Side-chain swaps in a minibinder for ATP synthase subunit delta

The starting design was a helical minibinder of 63 residues, modelled with its first helix lying against ATP synthase subunit delta from a Marinimicrobia bacterium.

Target sequence: MKLNRKIKRYGEALYTASTKMEAVEEVYQSLSFVTQLLKQDASFRAFFHTRRIDSHQKDAIVGKVLGSNSHPLVSTLFGILSEKREYRLMSGIHRWVESRRERELNLLAVTAYTAEKLNEDEIGNITQALESSMAKRVEMSAETDGSLLGGIKLRMGNLFLDGSLQGQLARLKSGLI

Starting design: MSKARLTPSQRRILLAALYLALALSRDGDFSPDEIRKLRKRYAKEFDDAAFDELAEAVREEVR

Predicted complex (target, then binder):
Amino acid sequence: MKLNRKIKRYGEALYTASTKMEAVEEVYQSLSFVTQLLKQDASFRAFFHTRRIDSHQKDAIVGKVLGSNSHPLVSTLFGILSEKREYRLMSGIHRWVESRRERELNLLAVTAYTAEKLNEDEIGNITQALESSMAKRVEMSAETDGSLLGGIKLRMGNLFLDGSLQGQLARLKSGLI
Amino acid sequence: MSKARLTPSQRRILLAALYLALALSRDGDFSPDEIRKLRKRYAKEFDDAAFDELAEAVREEVR
């Protein structure tokens, strides 16, 4: 409740500021990178939580650590959240900004699962087909799933399309009844 | 001329801080406390005129 209001307030502030700086995509990519690094790297989490480094020094250090994945809005947010000891908000702010960006871009986020890795041409062909069919921009992610015999599964938000061989066989079997 | 003595990246950081401070305000204008904190933070690096110029530019862009 109070936590969700803070997430929304920070998310709106960050998104508005990124729009004014003409950097929405750069900020989103930087925020996504920082959030993932906090999830995966215990040393980076310890750096975020430490009280032994001033928050403004953290801004500069995180800018160097992130390199090309940095943006001043994200490193400033990092310092603000660290100063206020609001460490838990970062992932929520990321999800809020992600959702807002998807809405603003009329964007469909799609994950494709295949038995073997898709090449760039295959990803492009699937993306183009989906964009034509759905009348939306499509951002494609590709993952492998070794349990598939063949074909492709698509996840699009709550919608799930199963074009795998197992799914095709299951649909044929259900049609016998 | 009386531009900030900050490096280009320090100037971007100040601009980002100003944009965030304004966007987080409830009244569409800077909180006096937040502006005072930002001035104090950068007081060794550039004069008040350069700070005021940047703060006004940000305010004008937000309306």

Along that helix, the binder's Arg12, Ile13 and Ala16 rested on target Pro72, and Tyr19 lay against target Ala17, Lys20 and Met21. The binder's Leu20, Ala23 and Leu24 gathered around target Ala13. From the second helix, Arg41 touched target His56 and formed a salt bridge with target Asp59.

All structures here, and every gain or loss in binding, were computed rather than measured. Each swap was made in the binder and compared with the best sequence so far, called the working design.

For the design combining Arg12→Phe and Ala16→Met, predicted binding deteriorated. Both original residues had touched target Pro72, and Ala16 also met target Leu73. The variant could not be placed reliably on the target, and neither swap could be blamed alone.

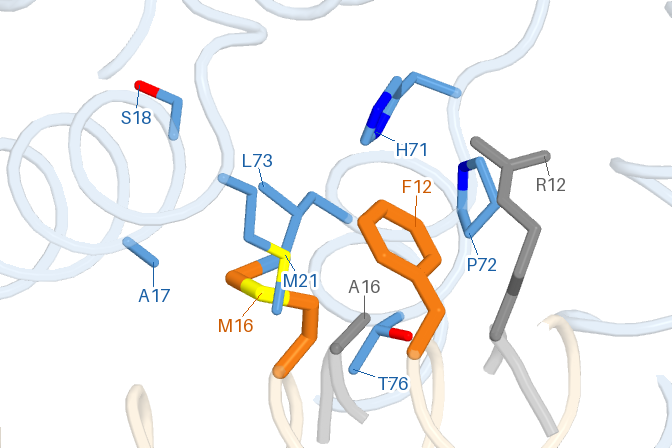
Arg12→Phe and Ala16→Met near target Met21, His71, Pro72 and Leu73, with old side chains gray, new ones orange and target residues blue. Throughout, dashed lines are the polar contacts of just the one model drawn; a bond that most other predictions lack is treated as absent in the text.

Once Ala16→Gly was made, binding was expected to decrease relative to the working design. No dependable model of the complex emerged. Glycine lacks the methyl group that had rested on target Pro72 and Leu73, and it also favors helices less than alanine does, so either effect may have contributed.

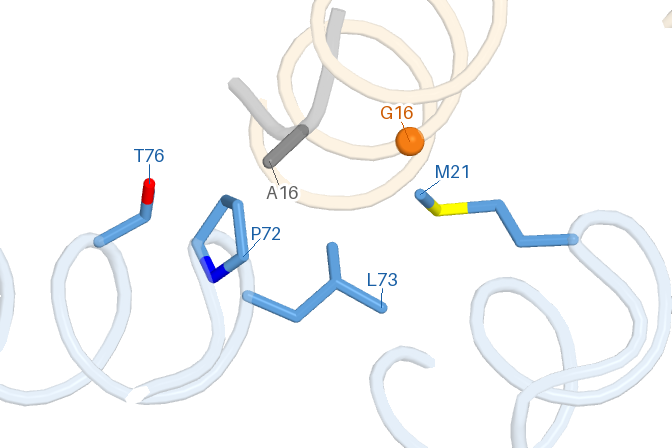
Ala16→Gly beside target Met21, Pro72, Leu73 and Thr76.

The binder was next altered by Ala23→Gln and Asp27→Glu, and its predicted grip tightened. Gln23 kept alanine's contact with target Ala13 and reached on to target Thr16, whereas loop residue 27 made no lasting contact in either form. The added reach was a plausible cause, though the swaps were not tested separately. Both entered the working design.

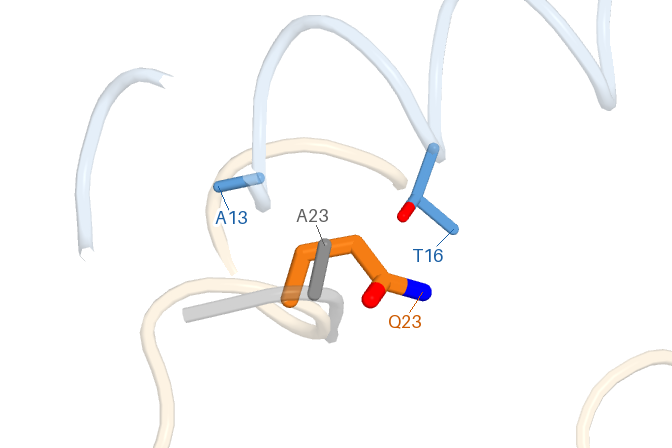
Ala23→Gln beside target Ala13 and Thr16.

The computed consequence of Arg41→Glu was greatly weakened binding. In the working design, Arg41 lay against target His56, and the variant had no well-defined placement. A shorter, negative side chain may have lost that contact and been repelled by target Asp59, the arginine's partner in the starting design.

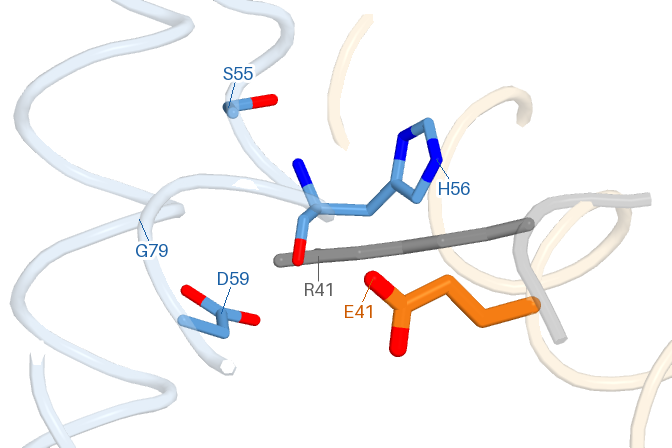
Arg41→Glu, laid onto the earlier design's pose, near target His56 and Asp59.

According to the structural model, Gln23→Leu increased binding. Leucine kept the contacts with target Ala13 and Thr16 and added target Ala17, while the binder's Glu61, in the third helix, gained a backbone hydrogen bond with target Lys20. A patch rich in methyl groups probably suited a hydrocarbon side chain better than a polar amide. Leu23 was carried forward.

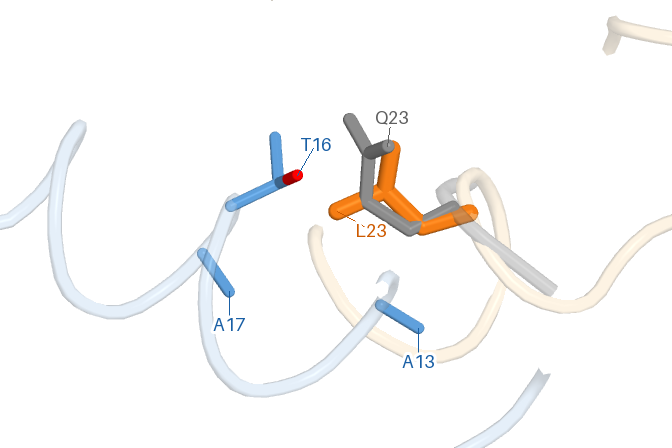
Gln23→Leu beside target Ala13, Thr16 and Ala17.

With Arg12→Phe installed alone, the design was predicted to be a far inferior binder. By this stage Arg12 formed a hydrogen bond with target His71, in a loop. The variant's position was uncertain, but a phenyl ring cannot make that bond, which suggested that the site needed arginine's polar tip.

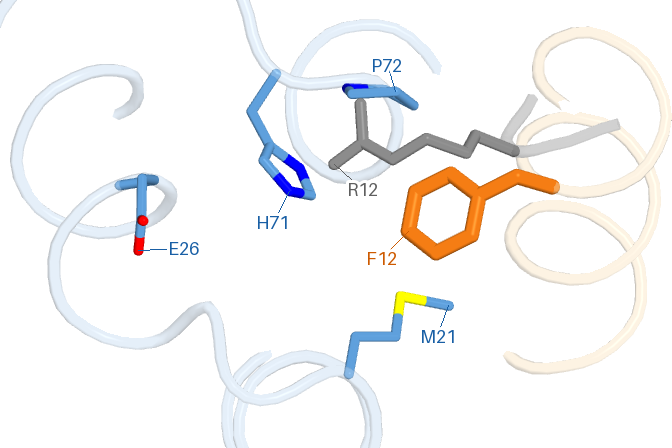
Arg12→Phe near target Glu26, His71 and Pro72.

For the design pairing Arg12→Phe with Leu15→Val, predicted binding deteriorated sharply, and no trustworthy complex was obtained. Besides giving up the bond to target His71, it shortened a first-helix side chain that touched target Met21. Since Phe12 had been very damaging alone, the result said little about valine.

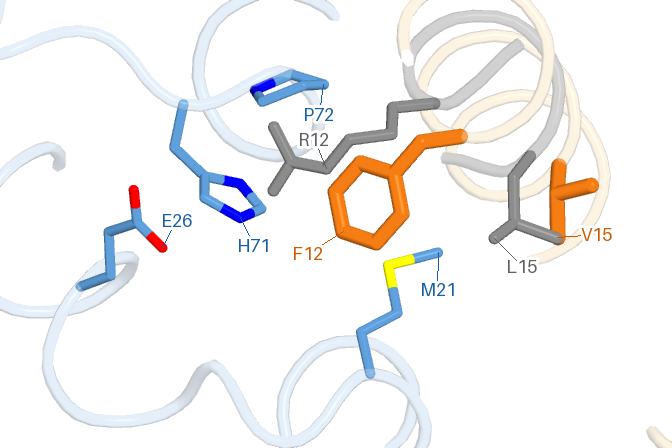
Arg12→Phe and Leu15→Val near target Met21, Glu26, His71 and Pro72.

Once Ala16→Arg was introduced, binding was expected to fall far below that of the working design. Ala16 now nestled among target Met21, Pro72 and Leu73. The arginine variant found no clear placement, probably because a long, charged side chain fitted poorly in so close and nonpolar a space.

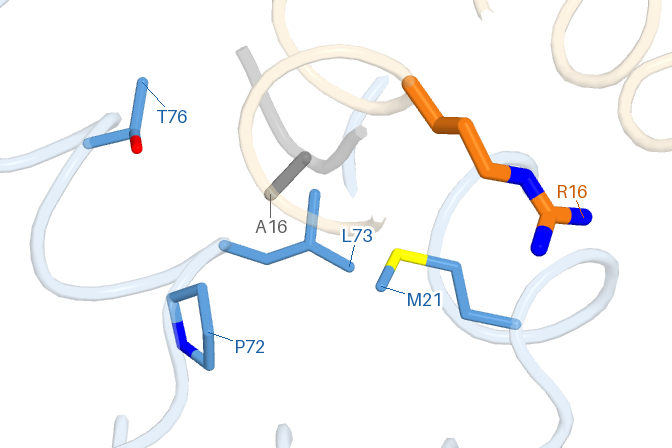
Ala16→Arg, laid onto the earlier design's pose, among target Met21, Pro72, Leu73 and Thr76.

The binder was then altered by Tyr19→Gln, which greatly loosened its modelled grip and left its position unresolved. The tyrosine had covered target Ala17, Lys20 and Met21. An aromatic ring offers a broad face to such side chains, including the hydrocarbon stem of lysine, and a narrower amide presumably could not replace it.

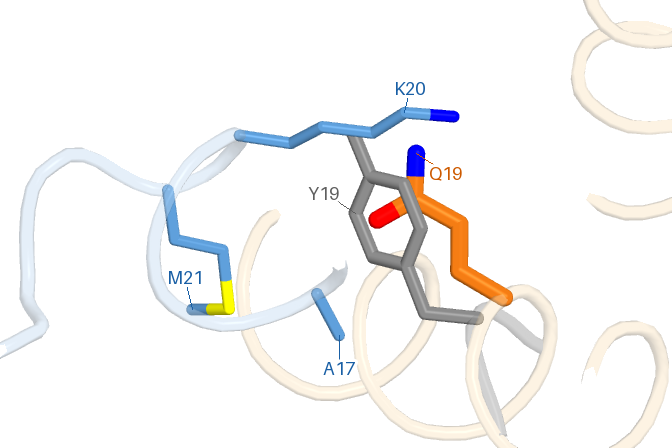
Tyr19→Gln beside target Ala17, Lys20 and Met21.

The predicted consequence of Leu24→Ile with Arg26→Ser was much weaker binding. Leu24 had fitted against target Arg9, Tyr10 and Ala13, with a backbone hydrogen bond to that arginine. The binder's loop residue Arg26 also lay near target Arg9, so serine might have relieved a repulsion, while isoleucine's branch near the backbone might have spoiled the fit. With paired swaps and no reliable complex, the cause remained open.

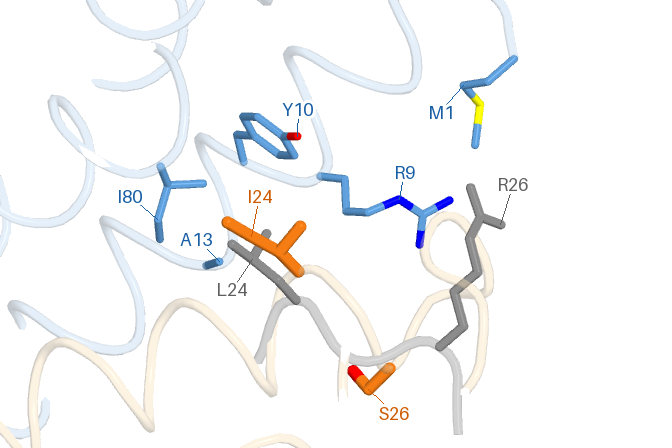
Leu24→Ile and Arg26→Ser near target Arg9, Tyr10, Ala13 and Ile80.

According to the model, Leu20→Val together with Leu24→Gln decreased binding severely. Leu20 had occupied a largely hydrophobic pocket lined by target Ala13, Leu73, Thr76, Leu77 and Ile80. Valine would probably underfill it, and glutamine would bring a polar group to Leu24's site beside target Tyr10. The variant could not be positioned with confidence, and either swap could have been responsible.

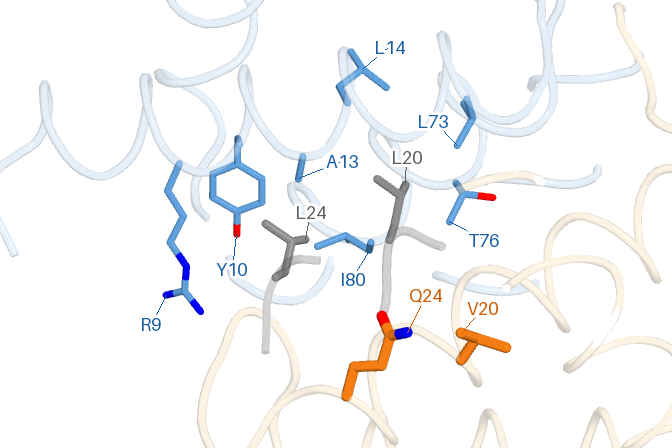
Leu20→Val and Leu24→Gln, laid onto the earlier design's pose, near target Tyr10, Ala13, Leu73, Thr76 and Ile80.

With Arg12→Trp and Leu15→Trp installed, the design was expected to be a much poorer binder. Bulky rings replaced the hydrogen-bond partner of target His71 and the leucine beside target Met21, and no convincing arrangement was found. The result was consistent with a need for arginine at position 12, although crowding at position 15 could also have mattered.

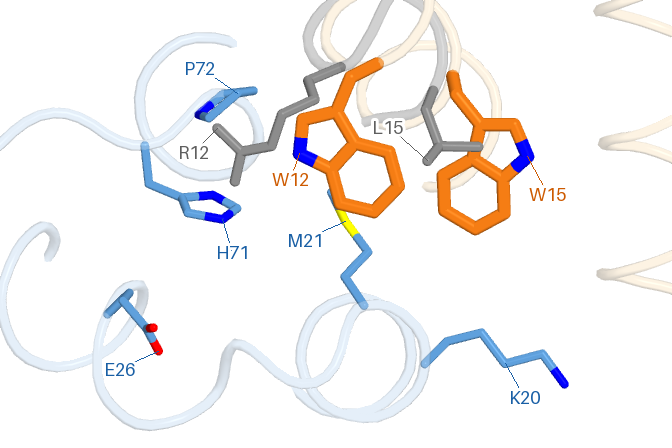
Arg12→Trp and Leu15→Trp near target Met21, Glu26, His71 and Pro72.

For the Arg26→Trp design, predicted binding deteriorated greatly, with no secure placement on the target. The swap removed a positive charge close to target Arg9, which might have been expected to help. The contacts did not explain the loss, but neither design that replaced Arg26 had benefited.

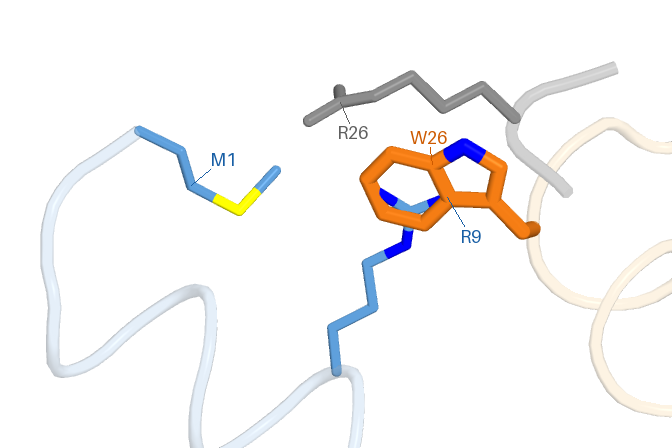
Arg26→Trp, laid onto the earlier design's pose, near target Met1 and Arg9.

Once Ile13→Arg was made, binding was expected to rise above that of the working design. Both side chains rested on target Pro72, so no new contact accounted for the gain. Arginine can pack through its stem while leaving its charge in water, and it favors helices more than isoleucine does, which may have helped. The swap was kept.

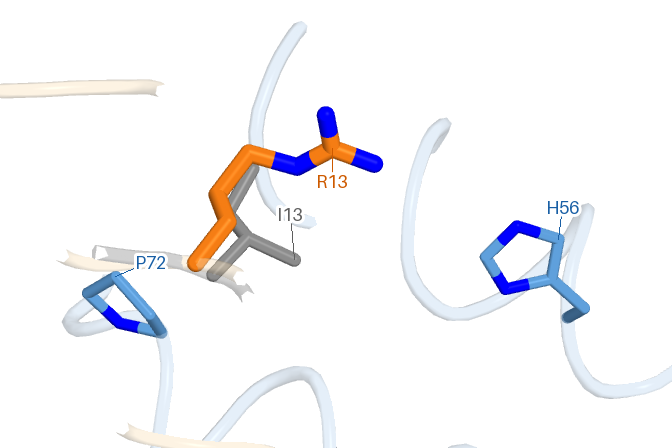
Ile13→Arg near target His56 and Pro72.

The updated binder was altered by Tyr19→Gln, and its predicted grip again loosened greatly. This time the complex could be inspected. Gln19 still touched target Ala17 and Met21 but no longer touched target Lys20. Elsewhere, the binder's Leu15 gained contact with target Met21, and Arg26 stopped packing against target Arg9. The lost lysine contact supported the inference that the ring's breadth mattered.

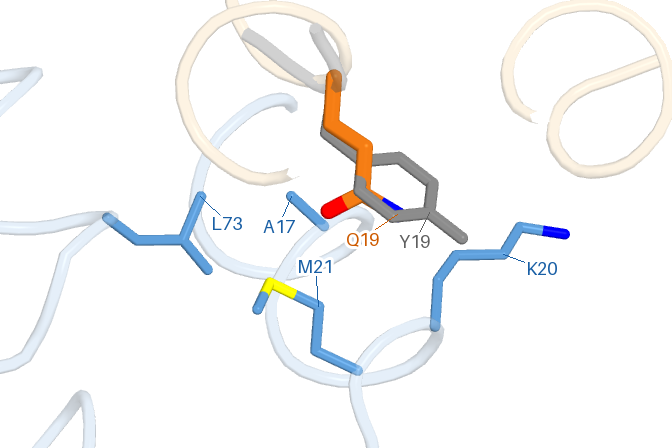
Tyr19→Gln near target Ala17, Lys20, Met21 and Leu73.

The computed consequence of Ala16→Met alone was greatly weakened binding, without a dependable complex. Methionine is nonpolar, like alanine's neighbors on the target, Met21, Pro72 and Leu73, so size was the likelier problem. Taken with the glycine and arginine results, this suggested a space suited to about one methyl group.

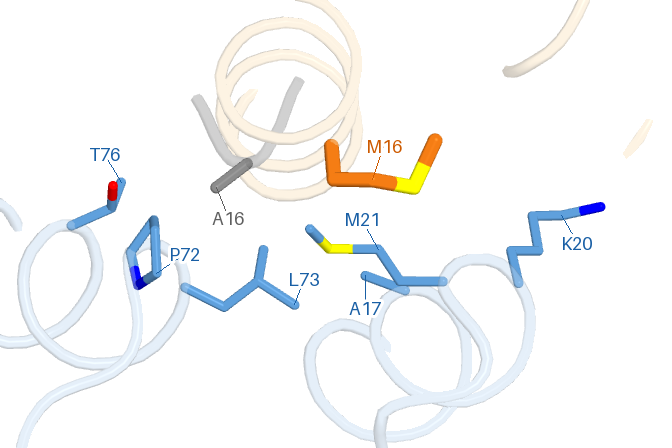
Ala16→Met near target Met21, Pro72, Leu73 and Thr76.

According to the model, Leu15→Arg decreased binding steeply and left the binder's position in doubt. Leu15 only grazed target Met21 in the working design, too little to explain such a loss. The leucine may have supported the binder's own fold, or a further positive charge may have been unwelcome there.

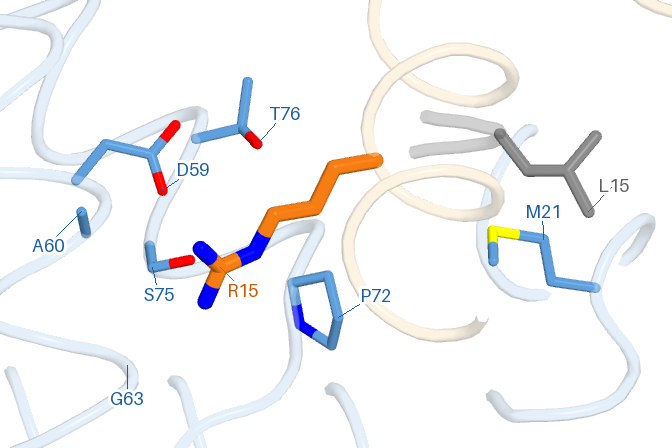
Leu15→Arg, laid onto the earlier design's pose, with target residues including Met21, Asp59 and Pro72.

The best design overall carried Ile13→Arg, Ala23→Leu (by way of glutamine) and Asp27→Glu. It was predicted to bind far better than the start, with a confidently modelled interface.

Final design: MSKARLTPSQRRRLLAALYLALLLSREGDFSPDEIRKLRKRYAKEFDDAAFDELAEAVREEVR

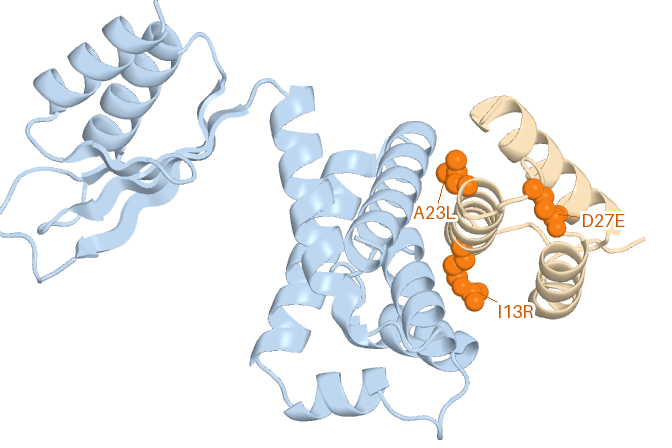
The whole final complex, with the target pale blue, the binder pale orange and the side chains that differ from the start as orange spheres.

The predictions favored a helix with a closely fitted, mostly nonpolar face. On the binder, this meant alanine at 16 against target Pro72 and Leu73, tyrosine's broad ring at 19 across target Lys20 and Met21, and leucine at 23 over target Ala13, Thr16 and Ala17. Leucines at 20 and 24 filled the adjoining sites by target Ile80 and Tyr10, though they were only ever changed in paired swaps.

Around that face, the predictions favored long, positive side chains. In the final model, the binder's Arg12 bonded to target His71 and formed a salt bridge with target Glu26, Arg13 rested on target Pro72, and Arg41 hydrogen-bonded to target His56. The binder's Lys37, never varied, paired with target Glu83. The changes to avoid were aromatic rings at 12, glycine or long side chains at 16, glutamine at 19 and a negative charge at 41. The binder's Leu15 and Arg26 were also best left in place, although their contacts did not show why.